Researcher: The target is TsaE, a tRNA threonylcarbamoyladenosine biosynthesis protein: MGDAEVIEVATPEAMEALGGSVARMLRAGDVLVLSGDLGAGKTTFTRGLGEALGVRGPVTSPTFVLARTHPNLGDGPALVHVDAYRLDSALELDDLDIDFARSVVVVEWGEGLIEALAESYLAVRIDRPHGAAPVLGSSASEGEEPIEPRSVTVRRVGPRWL

The starting binder is a nanobody: EVQLLESGGGEVQPGGSLRLSCAASGFTFSDYAMSWYRQAPGKQREWVSTIGALGSTYYAESVKGRFTISRDNAKNTLYLQMSSLRAEDTAVYYCAKLPRLPTPENAENAEPDYWGQGTLVTVKP

Predicted starting complex, target first:
């Protein structure tokens, strides 16, 4: 039985804002597992999160590296952004030598791996609504592709989040 | 010590509006879902509305479209904006803290772990 908050997010600006809201719950040592298909909004979410933490930007996907560290501009934690899509085991994740104690760590695609390294974490899943019919204008409307909202599920896992 | 202090109740004519506030202290307000409940004379306490830590909102069918729950995490304050008030909205309104994030399935069934003292709303006939 999972208790998770589900937030409907209609725009990239709202996704950034949600990232910022989640960041306010985070502190050094916290881990966030981020899931969602390509184009779902993971980078937009993480950018909002990084801005709210006060890290040096820009926050971009670690496309060609497994991890990228964004130092804090002040006294807050660094943001370590990890793409675990192709990692096969917790040993490979552990080999990245992440400084969990001084960082907020965001792991894309880390489900199944992070449990070996972290007792507690937030699990954030960004979904596009399946088969959602776009909200179209009147019969006279033509043009812009309909905007599909995203459904973001935030689940609290482990003693840190009780 | 968790403390929840409601204010903003009073008398109002039917169709009127009131805004309730709940000042929270003794816990990290932004981490928790918060709820409003109400209890009319002679009736059981009933759920009115819940707001999640991240801003998701849920309403009892009887108040949808008329009441708006909101929160200000910087001020540790929960709000309930009530409009189009009816005589059946007369009740003592309670602020309540939930122990965990709600889902849509759990919002009205979540058991609060702390309650405020209540603020009376009277809608005159």
């Amino acid at each position: 039985m999972g208790d998770a908050e589900v937030i409907e997010v209609a725009t990239p600006e709202a996704m950034e804002a949600l990232g910022g809201s989640v960041a306010r719950m985070l502190r050094a040592g916290d881990v966030l597992v981020l899931s969602g298909d390509l184009g779902a909004g993971k980078t937009t979410f993480t950018r909002g999160l990084g801005e709210a933490l006060g890290v040096r930007g820009p926050v971009t996907s670690p496309t060609f590296v497994l991890a990228r560290t964004h130092p804090n501009l002040g006294d807050g934690p660094a943001l370590v952004h990890v793409d675990a899509y192709r990692l096969d085991s917790a040993l490979e994740l552990d080999d990245l030598d992440i400084d969990f104690a001084r960082s907020v760590v965001v792991v894309e695609w880390g489900e199944g791996l992070i449990e070996a390294l972290a007792e507690s974490y937030l699990a954030v899943r960004i979904d596009r609504p399946h088969g959602a019919a776009p909200v179209l204008g009147s019969s006279a409307s033509e043009g812009e592709e309909p905007i599909e909202p995203r459904s973001v599920t935030v689940r609290r896992v482990g003693p840190r989040w009780l | 010590e968790v403390q929840l202090l409601e204010s903003g109740g009073g008398e109002v004519q039917p169709g009127g509006s009131l805004r309730l506030s709940c000042a929270a202290s003794g816990f990290t307000f932004s981490d928790y879902a918060m709820s409003w409940y109400r209890q009319a004379p002679g009736k059981q306490r009933e759920w009115v509305s819940t707001i999640g830590a991240l801003g998701s909102t849920y309403y009892a069918e009887s108040v949808k479209g008329r009441f708006t729950i909101s929160r200000d995490n910087a001020k540790n304050t929960l709000y309930l904006q009530m409009s189009s008030l009816r005589a059946e909205d007369t009740a003592v309104y309670y602020c309540a803290k939930l122990p965990r994030l709600p889902t849509p399935e759990n919002a009205e069934n979540a058991e609060p772990d702390y309650w405020g003292q209540g603020t009376l709303v009277t809608v005159k006939p």

Where do they meet?

Modeller: Numbering each chain sequentially, without an antibody scheme, the binder's CDR2 lies along the target strand containing E5 and reaches a helix bearing L18, V22 and M25. CDR1 meets target R156, and CDR3 sits by the target's N-terminus. However plausible, all structures and binding effects here are computed, not measured.

Researcher: Binder S56 hydrogen-bonds to target E5, and binder L101 rests against E5 and R156. Is S to N at position 56, with L to N at 101, likely to make the binder stickier?

Modeller: No, it is predicted to be far less sticky. No reliable pose emerges, and either edit could be responsible.

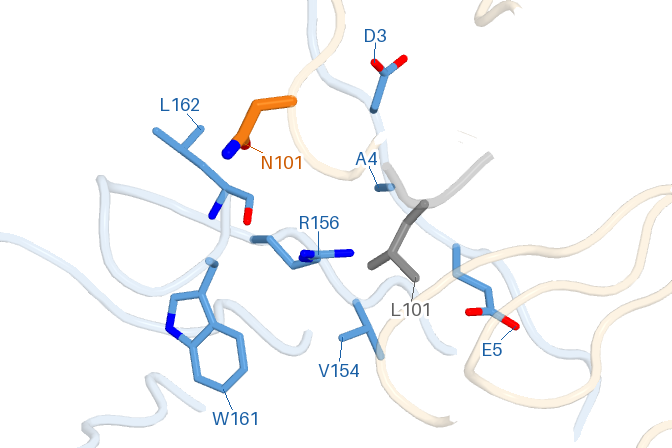
L to N at 101 overlaid on the parent pose near target E5 and R156, with the old side chain gray, the new orange and target residues blue. Only one of the repeated predictions is pictured each time, with dashes for its possible hydrogen bonds; the text goes by what most predictions agree on, which may be fewer bonds.

Researcher: In CDR3, P104 leans on target V6. Verdict on P to K at position 104?

Modeller: Neutral, as modelled, so the parent sequence stays. Lysine finds no lasting contact, suggesting that proline's contact is dispensable.

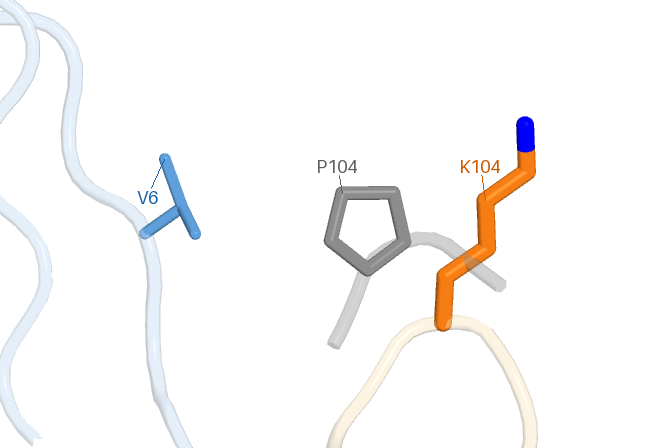
P to K at 104, beside target V6.

Researcher: In CDR2, S56 bonds to target E5 and Y58 grazes target V6. Does S to K at position 56, with Y to I at 58, weaken binding, as my colleague thinks?

Modeller: Yes, predicted binding is far weaker. The mutant has no dependable pose, so a positive charge near the glutamate apparently isn't enough, though the edits cannot be separated.

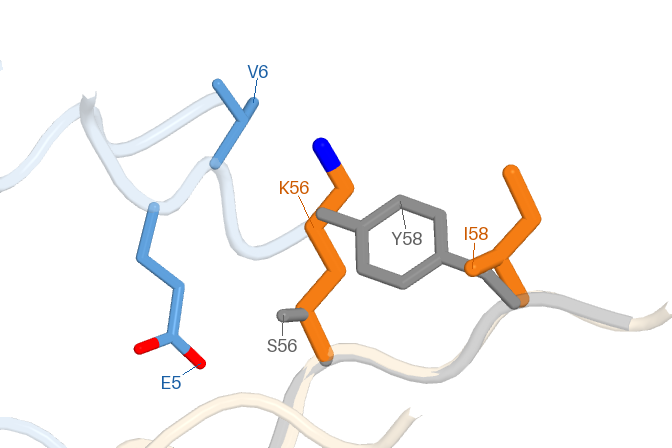
S to K at 56 and Y to I at 58, overlaid on the parent pose near target E5 and V6.

Researcher: Quick check on S to Y at position 56 alone, replacing that partner of target E5: gain, loss or wash?

Modeller: A large predicted loss, with no trustworthy pose. The ring may be too bulky where CDR2 hugs the strand.

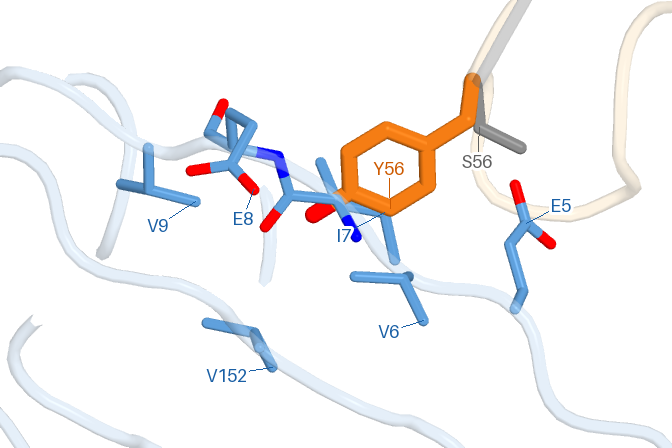
S to Y at 56, overlaid on the parent pose near target E5 through V9.

Researcher: Binder D31 makes a backbone hydrogen bond to target R156. Binder L54 makes one to target E5 and nestles among I7, L18, S21, V22, M25 and V154. Gain, loss or no change from D to Y at position 31 with L to N at 54?

Modeller: A large computed loss, without a convincing pose. I suspect polar asparagine suits that mostly hydrophobic pocket poorly, but this pair alone cannot show it.

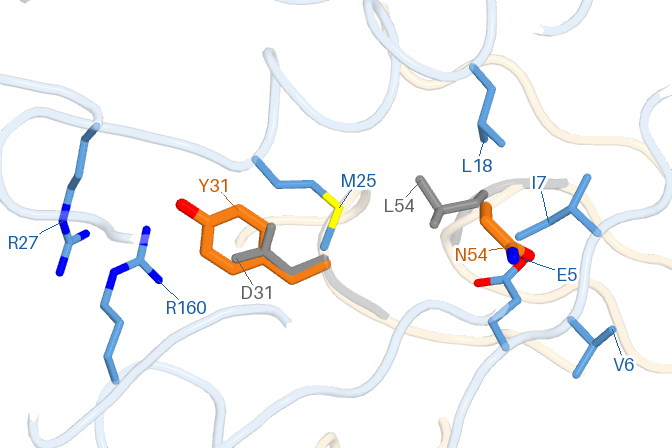
D to Y at 31 and L to N at 54, overlaid on the parent pose near target I7, L18, M25 and R160.

Researcher: Back to the serine bonded to target E5. Is S to R at position 56 likely to make the binder stickier?

Modeller: No, far less sticky by prediction, and the pose is unresolved. Arginine could pair with glutamate in principle, but probably lacks room.

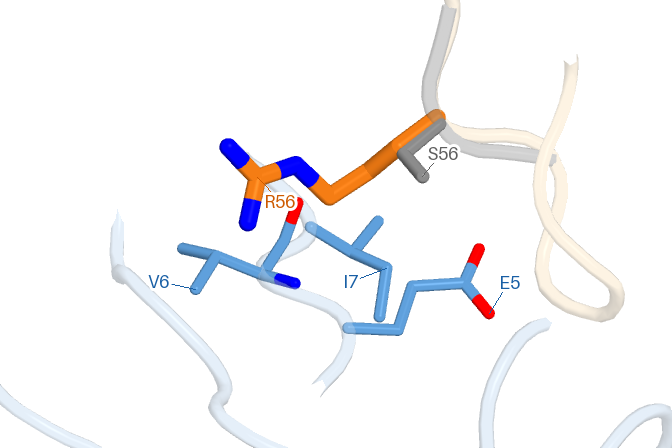
S to R at 56, overlaid on the parent pose near target E5, V6 and I7.

Researcher: In CDR3, P102 brushes target A4 and E5, while T103 rests on that same alanine. Verdict on P to I at position 102 with T to R at 103?

Modeller: Detrimental in the prediction. There is no reliable pose to explain why, though losing proline might loosen the loop.

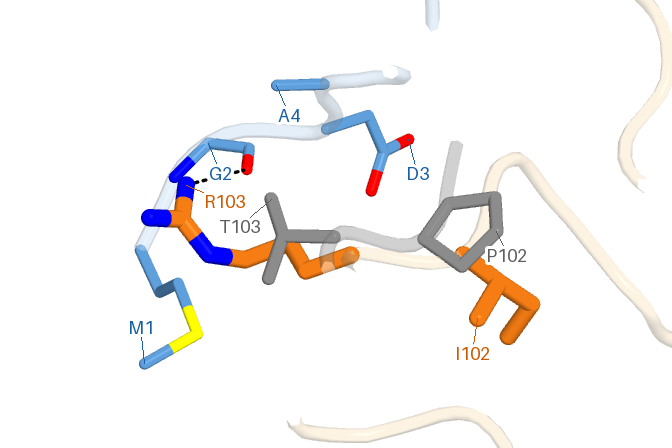
P to I at 102 and T to R at 103, near target M1 through A4.

Researcher: Binder D31 still has its backbone bond to target R156. Does D to Y at position 31 alone weaken binding, as my colleague thinks?

Modeller: No, it is predicted to bind far more strongly, and this mutant becomes the parent sequence. Y31 keeps that bond, lies against target M25, and hydrogen-bonds to the M25 backbone and target R160. Tyrosine seems to suit this mixed surface by offering both a ring and a hydroxyl.

In CDR3, R100 gains a bond to target G2 and L101 engages target D3, while T103 leaves target A4. The result also points to asparagine at 54 as the problem in the earlier pair.

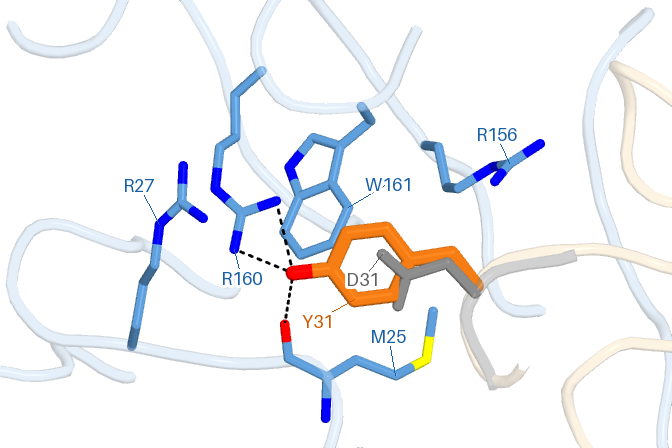
D to Y at 31, among target M25, R156, R160 and W161.

Researcher: Binder S30 skims target M25, and binder R100 bonds to the backbone of target G2. Quick check on S to N at position 30 with R to S at 100: gain, loss or wash?

Modeller: A predicted gain, and both edits join the parent sequence. N30 hydrogen-bonds to the backbone of target R24, S100 sits against target M1, and Y31 now also meets target W161. A better-seated CDR1 may be the reason, but neither edit can take sole credit.

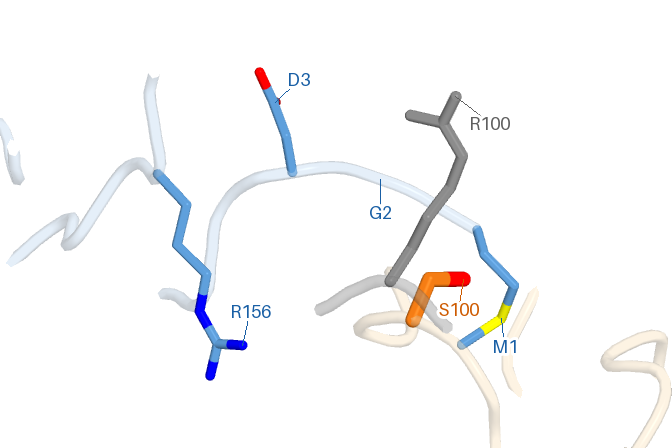
R to S at 100, near target M1, G2, D3 and R156.

Researcher: Binder L54 fills the hydrophobic pocket, and both it and G55 make backbone bonds to target E5. Gain, loss or no change from L to I at position 54 with G to N at 55?

Modeller: A large modelled loss. Both bonds survive, but I54 touches only target E5, L18 and V154, losing I7, S21, V22 and M25. Isoleucine branches nearer the backbone and probably fills the pocket less well, although replacing glycine may also matter.

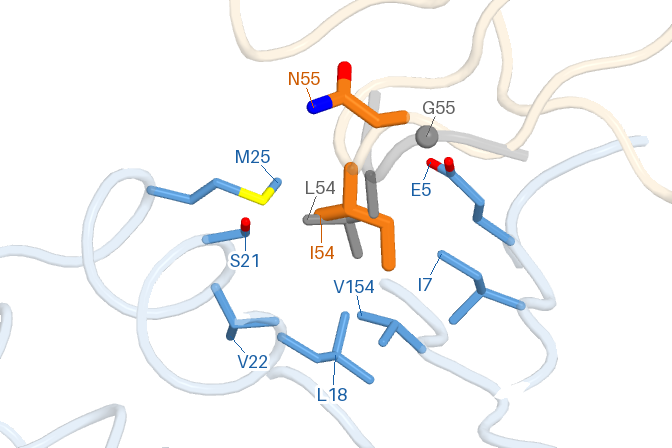
L to I at 54 and G to N at 55, with target E5, I7, L18, V22, M25 and V154.

Researcher: Binder Y31 engages target M25, R156, R160 and W161, while binder P102 just reaches target A4. Is Y to D at position 31, with P to F at 102, likely to make the binder stickier?

Modeller: No, it is expected to be far less sticky. D31 holds no steady contact, F102 only grazes target E5, and the pose shifts. Binder N30 loses target R24, and binder L101 loses target A4. Removing tyrosine is the likely cause, given its earlier effect, though phenylalanine may contribute.

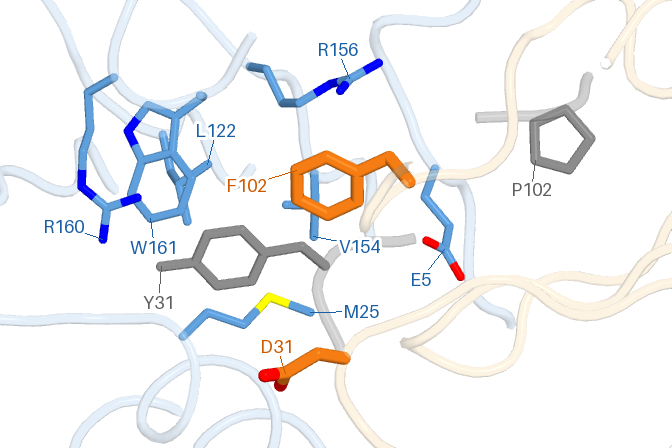
Y to D at 31 and P to F at 102, with target E5, M25, R156, R160 and W161.

Researcher: In CDR2, G52 lightly touches target E5 and S56 bonds to it. Verdict on G to Y at position 52 with S to H at 56?

Modeller: Strongly detrimental, as computed, with no settled pose. Either ring could crowd the loop against the strand.

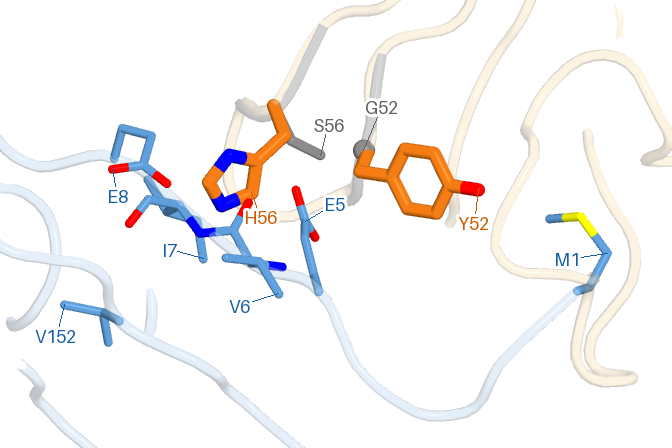
G to Y at 52 and S to H at 56, overlaid on the parent pose near target E5 through E8.

Researcher: Binder S100 rests on target M1. Does S to Y at position 100 weaken binding, as my colleague thinks?

Modeller: Yes, predicted binding is weaker. Tyrosine loses M1 and only brushes target D3, perhaps because the ring fits poorly beside the N-terminus.

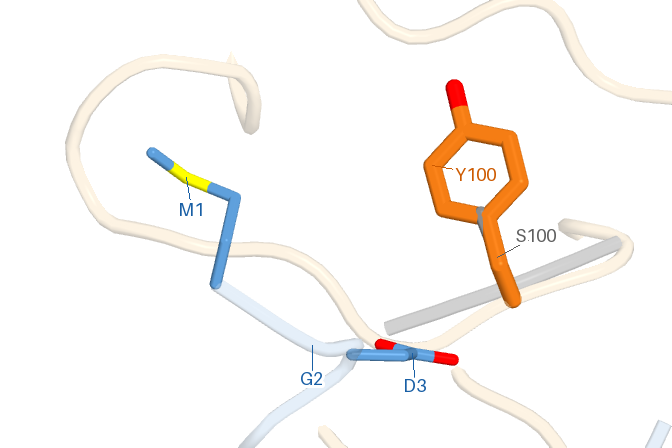
S to Y at 100, beside target M1, G2 and D3.

Researcher: Quick check on S to T at position 56, where serine bonds to and lies against target E5: gain, loss or wash?

Modeller: A predicted loss. Threonine keeps those contacts and adds a hydrogen bond to the backbone of target V6, so the contacts don't explain it. Possibly even one extra methyl is awkward here.

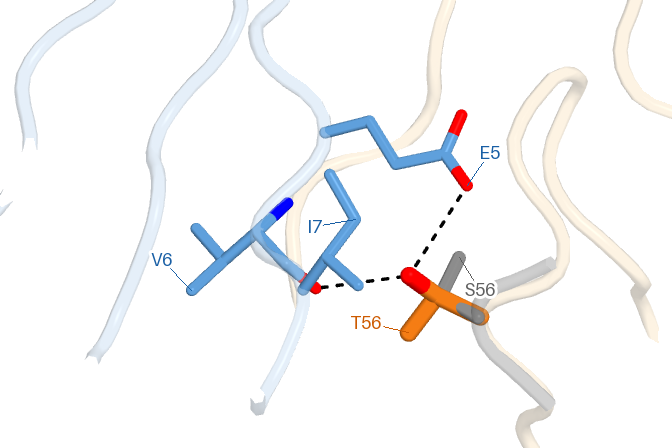
S to T at 56, beside target E5, V6 and I7.

Researcher: Binder A53 makes a backbone bond to target E5. Binder L101 bonds backbone to backbone with target G2 and lies against A4, E5 and R156. Gain, loss or no change from A to K at position 53 with L to F at 101?

Modeller: A large computed loss, with no credible pose. Both edits add bulk, and either might disrupt the fit.

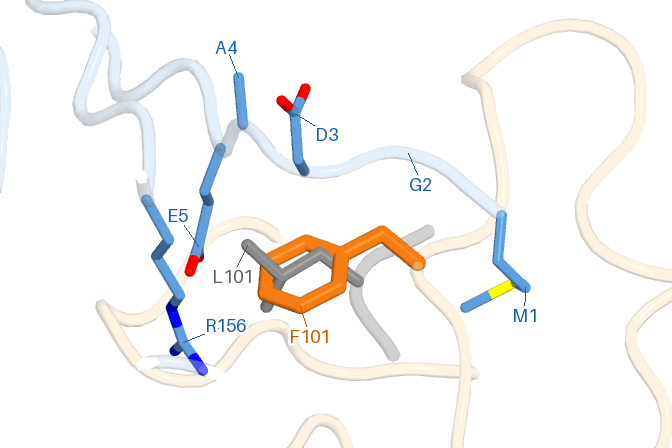
L to F at 101, overlaid on the parent pose near target G2, A4, E5 and R156.

Researcher: Is L to T at position 101 alone, replacing the leucine that contacts target G2, A4, E5 and R156, likely to make the binder stickier?

Modeller: No, far less sticky in the model. Threonine keeps only E5, and in CDR1, N30 loses target R24 while Y31 loses target W161. Leucine's longer nonpolar side chain may steady the wider interface.

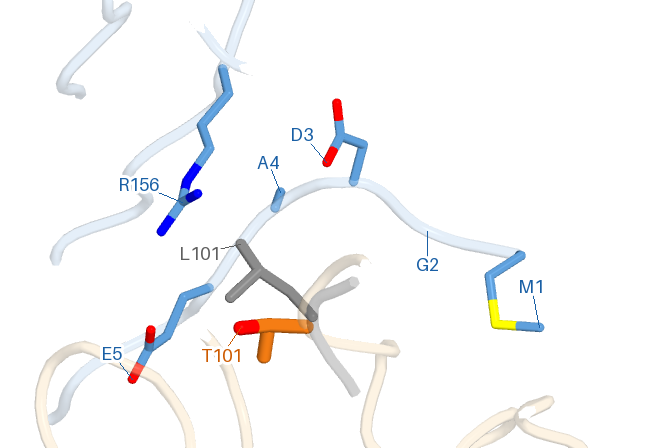
L to T at 101, near target G2, A4, E5 and R156.

Researcher: Which design comes out best overall?

Modeller: The one carrying S to N at position 30, D to Y at 31 and R to S at 100: EVQLLESGGGEVQPGGSLRLSCAASGFTFNYYAMSWYRQAPGKQREWVSTIGALGSTYYAESVKGRFTISRDNAKNTLYLQMSSLRAEDTAVYYCAKLPSLPTPENAENAEPDYWGQGTLVTVKP

It is predicted to bind far better than the starting design, with moderate confidence in its interface.

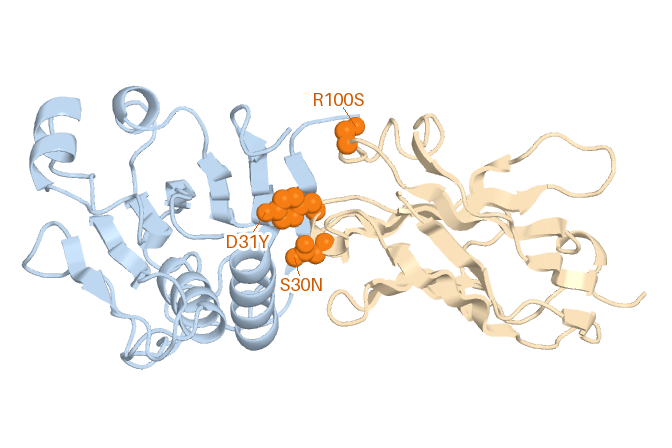
The final complex, with the target pale blue, the binder pale orange and side chains that differ from the start as orange spheres.

Researcher: What does this target want from a binder?

Modeller: The predictions favor a CDR2 whose backbone, from positions 53 to 56, hydrogen-bonds to target E5, with leucine at 54 filling the hydrophobic pocket and a small serine at 56. In CDR1 they favor tyrosine at 31 against target M25, R160 and W161, the only gain traced to a single edit. In CDR3 they favor leucine at 101, spanning target A4, E5 and R156. Asparagine at binder position 30 and serine at 100 are favored as a pair, while 104 tolerates lysine.

They argue against anything larger than serine at 56, aspartate at 31, tyrosine at 100 and threonine at 101. On the less certain evidence of paired edits, they also discourage replacing binder L54 or adding bulk to its neighbors.